# Nanobody substitutions at a helical site on the toxin ParE1/3/4

A phenylalanine on a helical surface, with both arginines and glutamates nearby, is the most distinctive feature of this site on ParE1/3/4, an alphaproteobacterial toxin. ParE proteins are the toxin half of bacterial toxin–antitoxin pairs. The binder is a nanobody, a single antibody domain that reaches its target mainly through three loops, CDR1 to CDR3. Structures and outcomes alike are computed here; nothing has been measured.

Target sequence, possibly one domain of the protein: MKLRYSRGALADLEEIFSYIARDNPRAAARLVERIERVSSLIADQPYIGMVTRNARVRRFPIGNYLIVYEIDVDEVIIQYVRHGARRRPWEGER

Starting nanobody, the first baseline: QVQLQESGGGLVQPGGSLRLSCAASGSVSSISFMGWYRQAPGKQRELVAAILSSGIIYYADSVKGRFTISRDNAKNTVYLQMNSLKPEDTAVYYCTAYVSATDTEYWGQGTQVTVSS

This is the structural model for those sequences.
Amino acid sequence: MKLRYSRGALADLEEIFSYIARDNPRAAARLVERIERVSSLIADQPYIGMVTRNARVRRFPIGNYLIVYEIDVDEVIIQYVRHGARRRPWEGER
Amino acid sequence: QVQLQESGGGLVQPGGSLRLSCAASGSVSSISFMGWYRQAPGKQRELVAAILSSGIIYYADSVKGRFTISRDNAKNTVYLQMNSLKPEDTAVYYCTAYVSATDTEYWGQGTQVTVSS
């Protein structure tokens, strides 16, 4: 299927990159590239992710992150990339 | 192997503009990101802006809103448009390309940007 990133997903990837890249730009690039590779695999096999209450939305874990995506007609839309356990680390403390 | 050819540096007054260019050649399909570092005398290099192969763009906080990175995919060339330049932007600017598959960074020769009255 065709793969597309929402504006929110692009912002999430930029924030993930920026958070890590301050100290280790190479590691930041590898993580973002891994997320992009997994997103492409999801586009090839859209139903491998965990189901949600929304029949069109699934989640796929990668390391400490979740890819949240929507299956729509002929495309997969990456909606968010979130920290799997809690709030995103770069958003502050809790 | 990846080779980088930079251009566009120079001397400019505060508030002025410059545009940097970096053309990549060689094994360009393997590049994970291209971008610009800068290094001022006595300071560590910092990543200023980058564009990932996917099109995702990064800016350092110190340059957001003043600098714009762009890419011409047909020419494998990235550009850094630098507006509203300040004396603290004075540095050698290095084009860089990173290939994650080999964990290898490639560097241009560096171009001097000087912002001074």

Nanobody residues are numbered sequentially along the chain shown, not by an antibody scheme. The target phenylalanine is Phe17. In the starting model, the binder's Leu47 and Tyr58 pack against it, while CDR3 lies near target residues Arg26, Arg30 and Glu33. Each variant below is compared with the baseline of its moment.

## 1. p.Glu105Gln

This substitution, late in CDR3, is predicted to bind better than the baseline, and it is carried forward. The binder's Glu105 packs against target Arg26, whereas Gln105 makes only slight contact with it. The change removes a negative charge beside an arginine, which would not obviously help, so the contacts leave the gain unexplained.

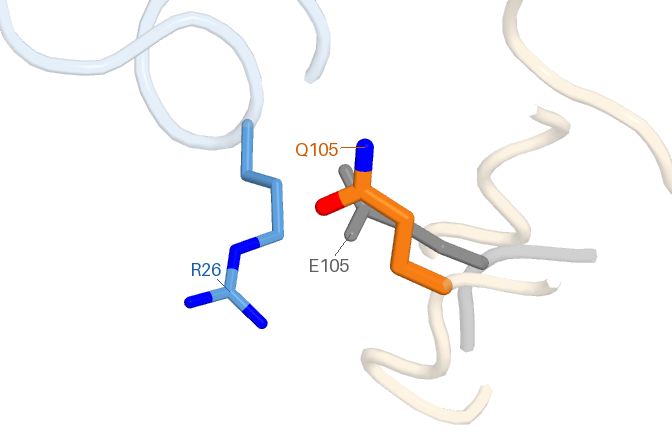
Close-up of p.Glu105Gln near target Arg26, with the old side chain in gray, the new one in orange and the target residue in blue. Only one of the repeated predictions is pictured each time, with dashes for its possible hydrogen bonds; the text counts only contacts that most of the models share.

## 2. p.Tyr98Glu

Replacing this CDR3 tyrosine with glutamate is expected to give a far weaker binder, so the baseline stays. Tyr98 packs on the target's Arg26 and Ala29 and hydrogen-bonds to Arg30. With Glu98 the model settles on no reliable placement, so no new contacts can be read. Loss of the aromatic ring probably matters more than any attraction between the new acid and the arginines.

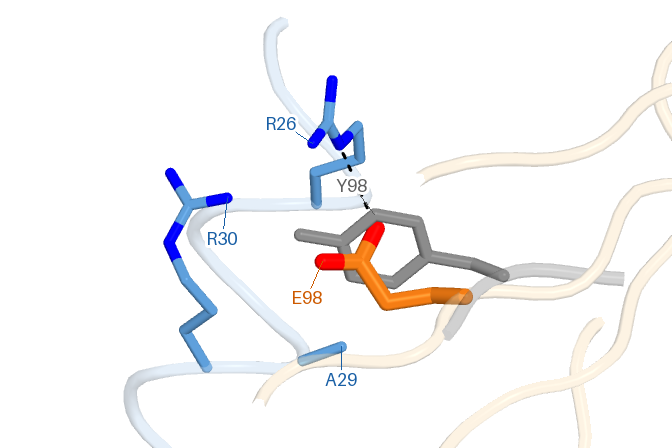
Close-up of p.Tyr98Glu with target residues Arg26, Ala29 and Arg30.

## 3. p.Tyr58Glu

In CDR2, this substitution is strongly disfavored by the calculation, and the baseline is kept. Tyr58 packs on target residues Phe17 and Ser18; the glutamate variant has no trustworthy pose. A charged, non-aromatic side chain is likely a poor replacement for a ring resting against phenylalanine.

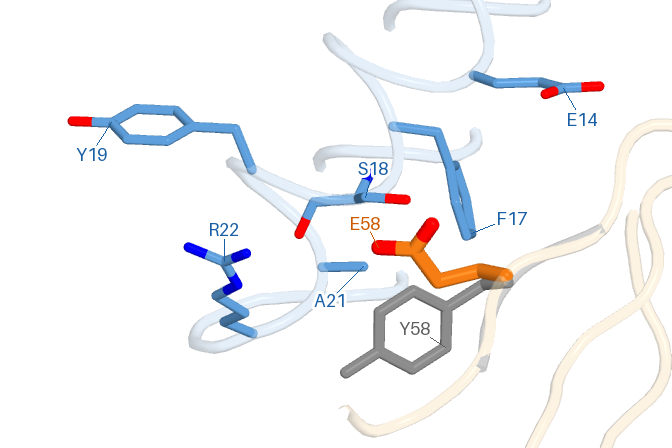
Close-up of p.Tyr58Glu, the variant laid onto the earlier design's pose, with target residues Glu14, Phe17, Ser18, Tyr19, Ala21 and Arg22.

## 4. p.Ser100Trp

Tryptophan at this CDR3 position scores far below the baseline, which remains unchanged. The binder's Ser100 hydrogen-bonds to target Glu33, but the Trp100 model offers no dependable interface to compare. One plausible reason is that a large, mostly nonpolar ring suits an acidic neighbor poorly.

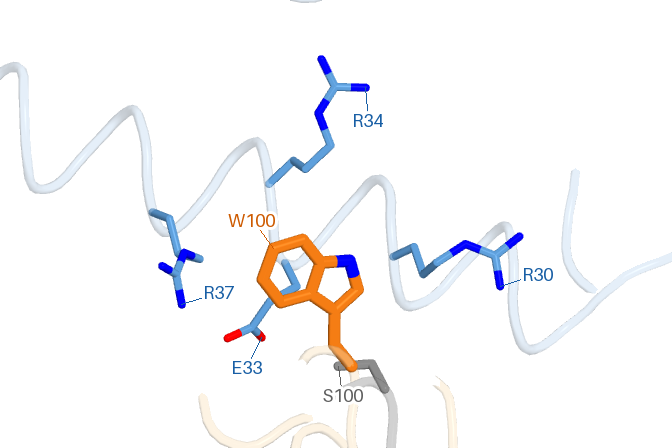
Close-up of p.Ser100Trp with target residues Arg30, Glu33, Arg34 and Arg37.

## 5. p.Ser100Lys

Lysine at the same position is predicted to be advantageous, and this variant becomes the baseline. Ser100's hydrogen bond to Glu33 gives way to a salt bridge between Lys100 and that target acid. Lys100 also packs on Arg30 and hydrogen-bonds to it through its own backbone. Elsewhere, the binder's Phe33 gains packing on Arg26 and Leu52 gains packing on Ala29 and Glu33, while Tyr98 loses its packing on Ala29. The new pairing of opposite charges probably contributes to the gain.

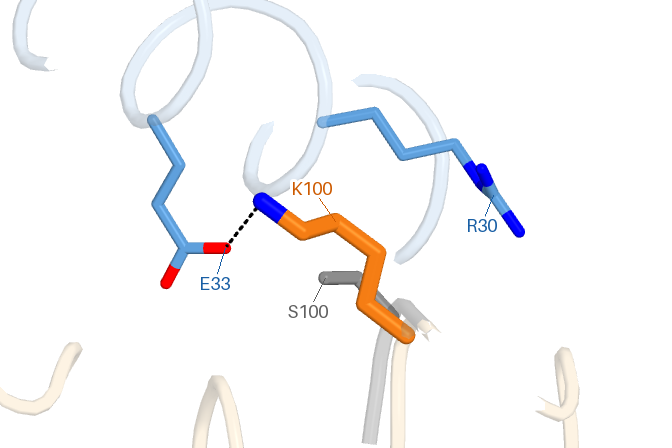
Close-up of p.Ser100Lys with target residues Arg30 and Glu33.

## 6. p.Ile56Asp

Aspartate at this CDR2 position is predicted to be severely damaging, and the baseline stands. Ile56 packs on target residues Leu13, Glu14 and Phe17. The Asp56 variant yields no reliable pose. Putting a negative charge among nonpolar side chains, with Glu14 close by, likely carries a heavy cost.

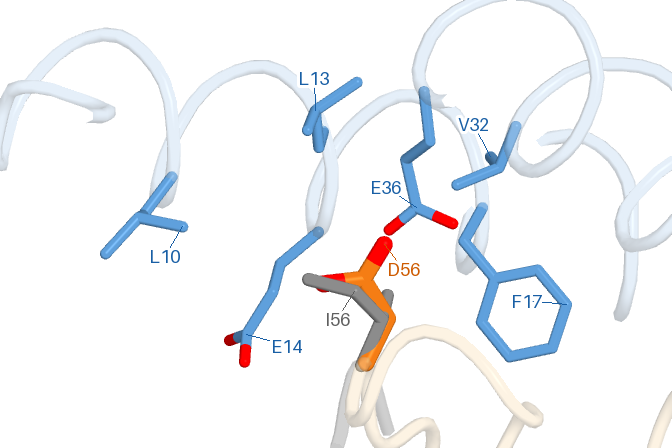
Close-up of p.Ile56Asp, the variant laid onto the earlier design's pose, with target residues Leu10, Leu13, Glu14, Phe17, Val32 and Glu36.

## 7. p.Ile57Ala

One residue along in CDR2, trimming isoleucine to alanine is favored by the calculation, and the substitution is carried forward. Ile57 hydrogen-bonds to target Ser18 through its backbone. Ala57 loses that bond and keeps only light contact with Phe17 and Ser18. The listed contacts therefore do not explain the predicted improvement.

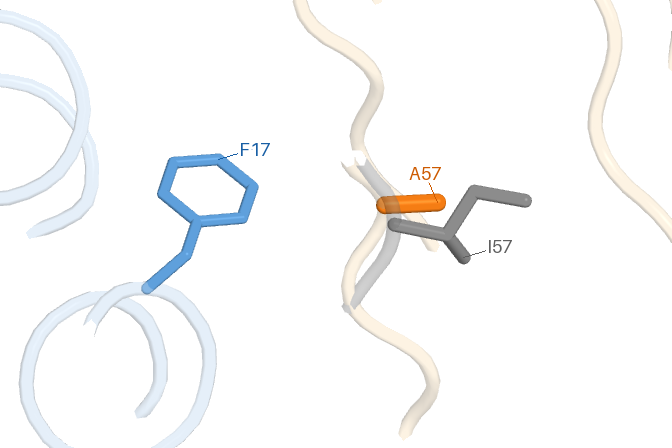
Close-up of p.Ile57Ala with target residue Phe17.

## 8. p.Ala57Glu

Extending the new alanine to glutamate is expected to make a weaker binder, so Ala57 is retained. Both side chains touch target residues Phe17 and Ser18 only lightly, and Glu57 adds an equally light contact with Glu14. Bringing two negative charges near each other may account for the loss.

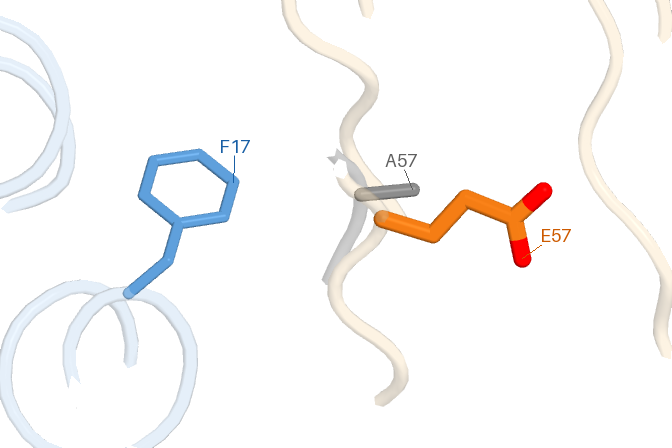
Close-up of p.Ala57Glu with target residue Phe17.

## 9. p.Phe33Trp

This CDR1 substitution exchanges one aromatic side chain for a larger one, and it scores far below the baseline, which is kept. Phe33 packs on the target's Pro25, Arg26 and Ala29, whereas Trp33 leaves the model without a confident placement. Since aromatic character is preserved, the added bulk is a reasonable suspect.

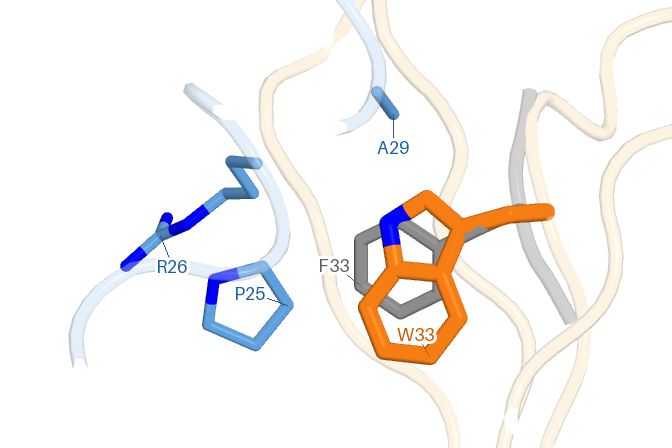
Close-up of p.Phe33Trp with target residues Pro25, Arg26 and Ala29.

## 10. p.Val99Asn

Swapping this CDR3 valine for asparagine is predicted to be tolerated, with binding about equal to the baseline, which is not replaced. Neither Val99 nor Asn99 holds a steady contact with the target. The neighboring Lys100 does lose its packing on Arg30, but that brings no clear predicted penalty.

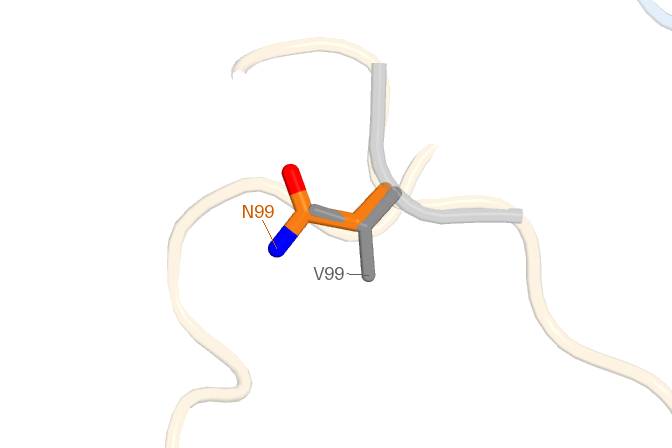
Close-up of p.Val99Asn, with no target residue close enough to be drawn.

## 11. p.Ser53Arg

Arginine in place of this CDR2 serine scores level with the baseline, and Ser53 stays. Neither residue makes a lasting contact with the target. Even a long, positively charged side chain appears to find no partner from here, which fits the neutral result.

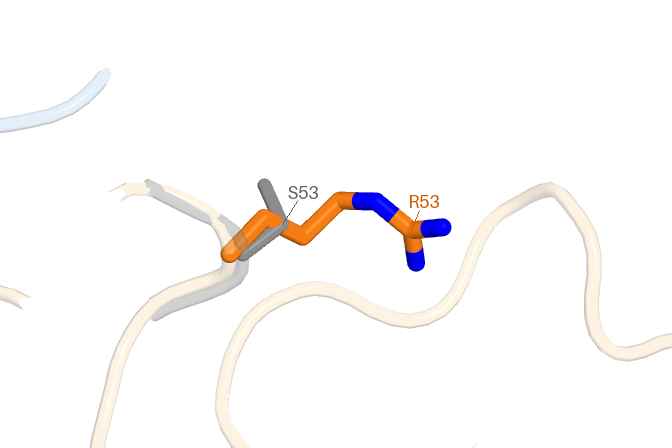
Close-up of p.Ser53Arg, with no target residue close enough to be drawn.

## 12. p.Ile56Tyr

Tyrosine at position 56 is predicted to bind far worse, and the baseline is unchanged. Yet the modelled interface looks richer. Ile56 packs on target residues Leu13, Glu14 and Phe17; Tyr56 packs on all three and on Leu10 and Val32 as well, while Ala57 gains a backbone hydrogen bond to Ser18. The contacts do not explain the loss, though the larger, more polar side chain may fit this nonpolar spot less comfortably.

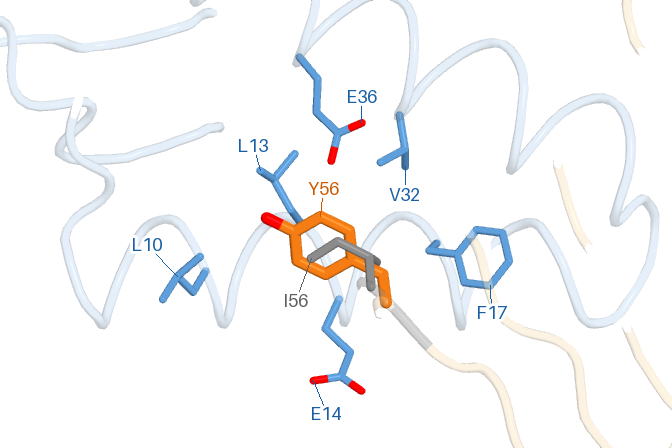
Close-up of p.Ile56Tyr with target residues Leu10, Leu13, Glu14, Phe17, Val32 and Glu36.

## 13. p.Thr104Ile

This CDR3 substitution leaves predicted binding about where it was, and the baseline keeps Thr104. Neither the threonine nor the isoleucine has a steady target contact, so the added nonpolar surface seems to meet nothing it could help.

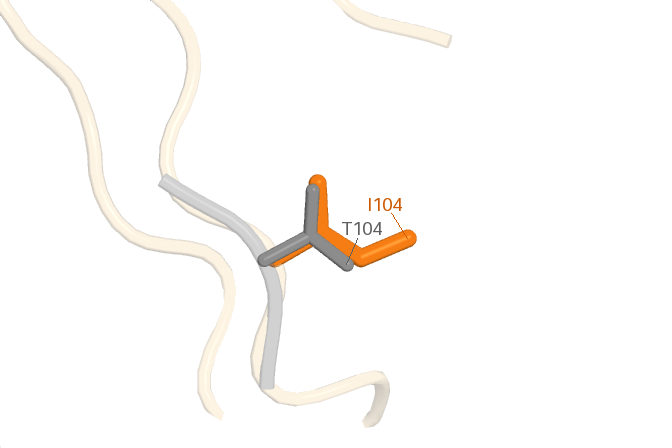
Close-up of p.Thr104Ile, with no target residue close enough to be drawn.

## 14. p.Tyr58Leu

Leucine at position 58 is expected to be a far weaker binder, and the baseline remains. In the current model, Tyr58 packs on target residues Phe17, Ser18, Ala21 and Arg22, whereas Leu58 gives no pose worth interpreting. Leucine is nonpolar but has no ring, which suggests that greasiness alone cannot replace the tyrosine.

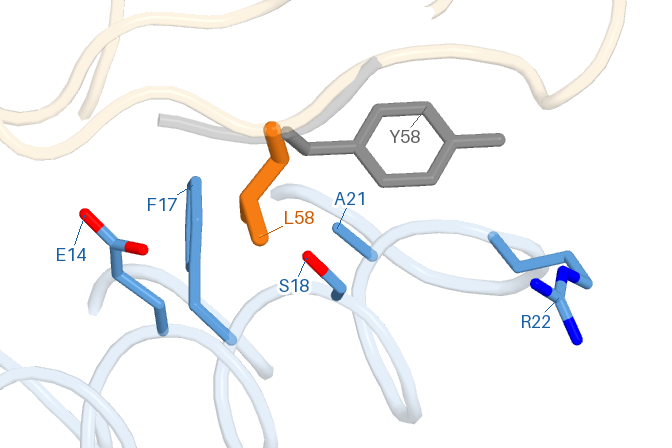
Close-up of p.Tyr58Leu, the variant laid onto the earlier design's pose, with target residues Glu14, Phe17, Ser18, Ala21 and Arg22.

## 15. p.Ile56Ser

Serine at position 56 is predicted to be strongly damaging, so Ile56 stays in the baseline. The isoleucine's packing on the target's Leu13, Glu14 and Phe17 disappears, leaving Ser56 with a faint touch on Glu36. The binder's Leu52 also loses its packing on Glu33. A small polar side chain probably cannot supply the nonpolar contact that isoleucine provides.

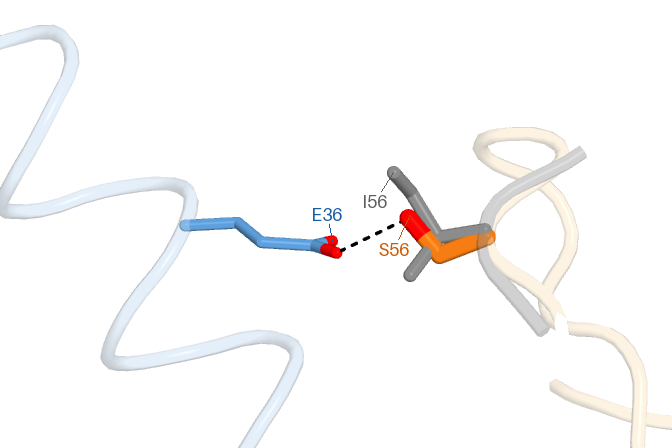
Close-up of p.Ile56Ser, the old binder laid onto the new pose, with target residue Glu36.

## 16. p.Thr102Ile

Isoleucine at this CDR3 position is neither favored nor disfavored by the calculation, and the baseline is retained. Thr102 has no steady contact with the target, and Ile102 acquires none, in keeping with the flat result.

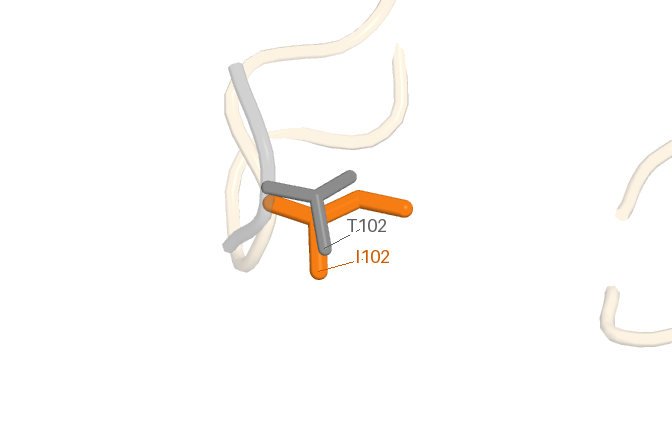
Close-up of p.Thr102Ile, with no target residue close enough to be drawn.

## Final design

The best design carries p.Ile57Ala/p.Ser100Lys/p.Glu105Gln and is predicted to bind far better than the starting nanobody. Its modelled interface is confident, and in it Gln105 hydrogen-bonds to target Arg26.

Final nanobody sequence: QVQLQESGGGLVQPGGSLRLSCAASGSVSSISFMGWYRQAPGKQRELVAAILSSGIAYYADSVKGRFTISRDNAKNTVYLQMNSLKPEDTAVYYCTAYVKATDTQYWGQGTQVTVSS

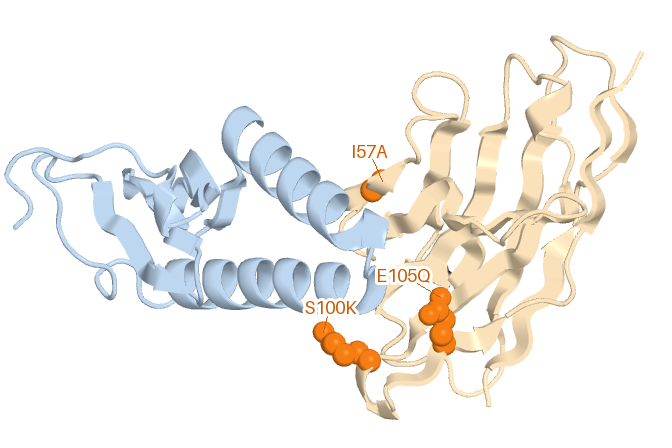
The whole final complex, with the target in pale blue, the binder in pale orange and the side chains that differ from the start as orange spheres.

## What this target wants from a binder

The predictions favor a nonpolar and aromatic core around target Phe17. At position 56, isoleucine is preferred to aspartate, serine and tyrosine, so neither polarity nor extra contact is a safe substitute for its fit. Position 58 calls for tyrosine: glutamate and leucine both fail badly in the calculation. Phe33 and Tyr98 also look important, although each rests on a single substitution, to tryptophan and glutamate respectively.

Near target Glu33, the predictions favor a positive charge at position 100, with lysine ahead of serine and tryptophan far behind. Asp103 forms salt bridges with Arg26 and Arg30 in the final model, which makes it worth keeping, but it is untested. Glutamine is preferred to glutamate at position 105, and alanine to isoleucine or glutamate at position 57, for reasons the contacts do not settle.

Positions 53, 99, 102 and 104 tolerate the one substitution tried at each, and none has a steady target contact. The predictions thus favor spending design effort on the contacting positions, avoiding acids at 56, 57, 58 and 98, and not judging a variant by its number of contacts alone.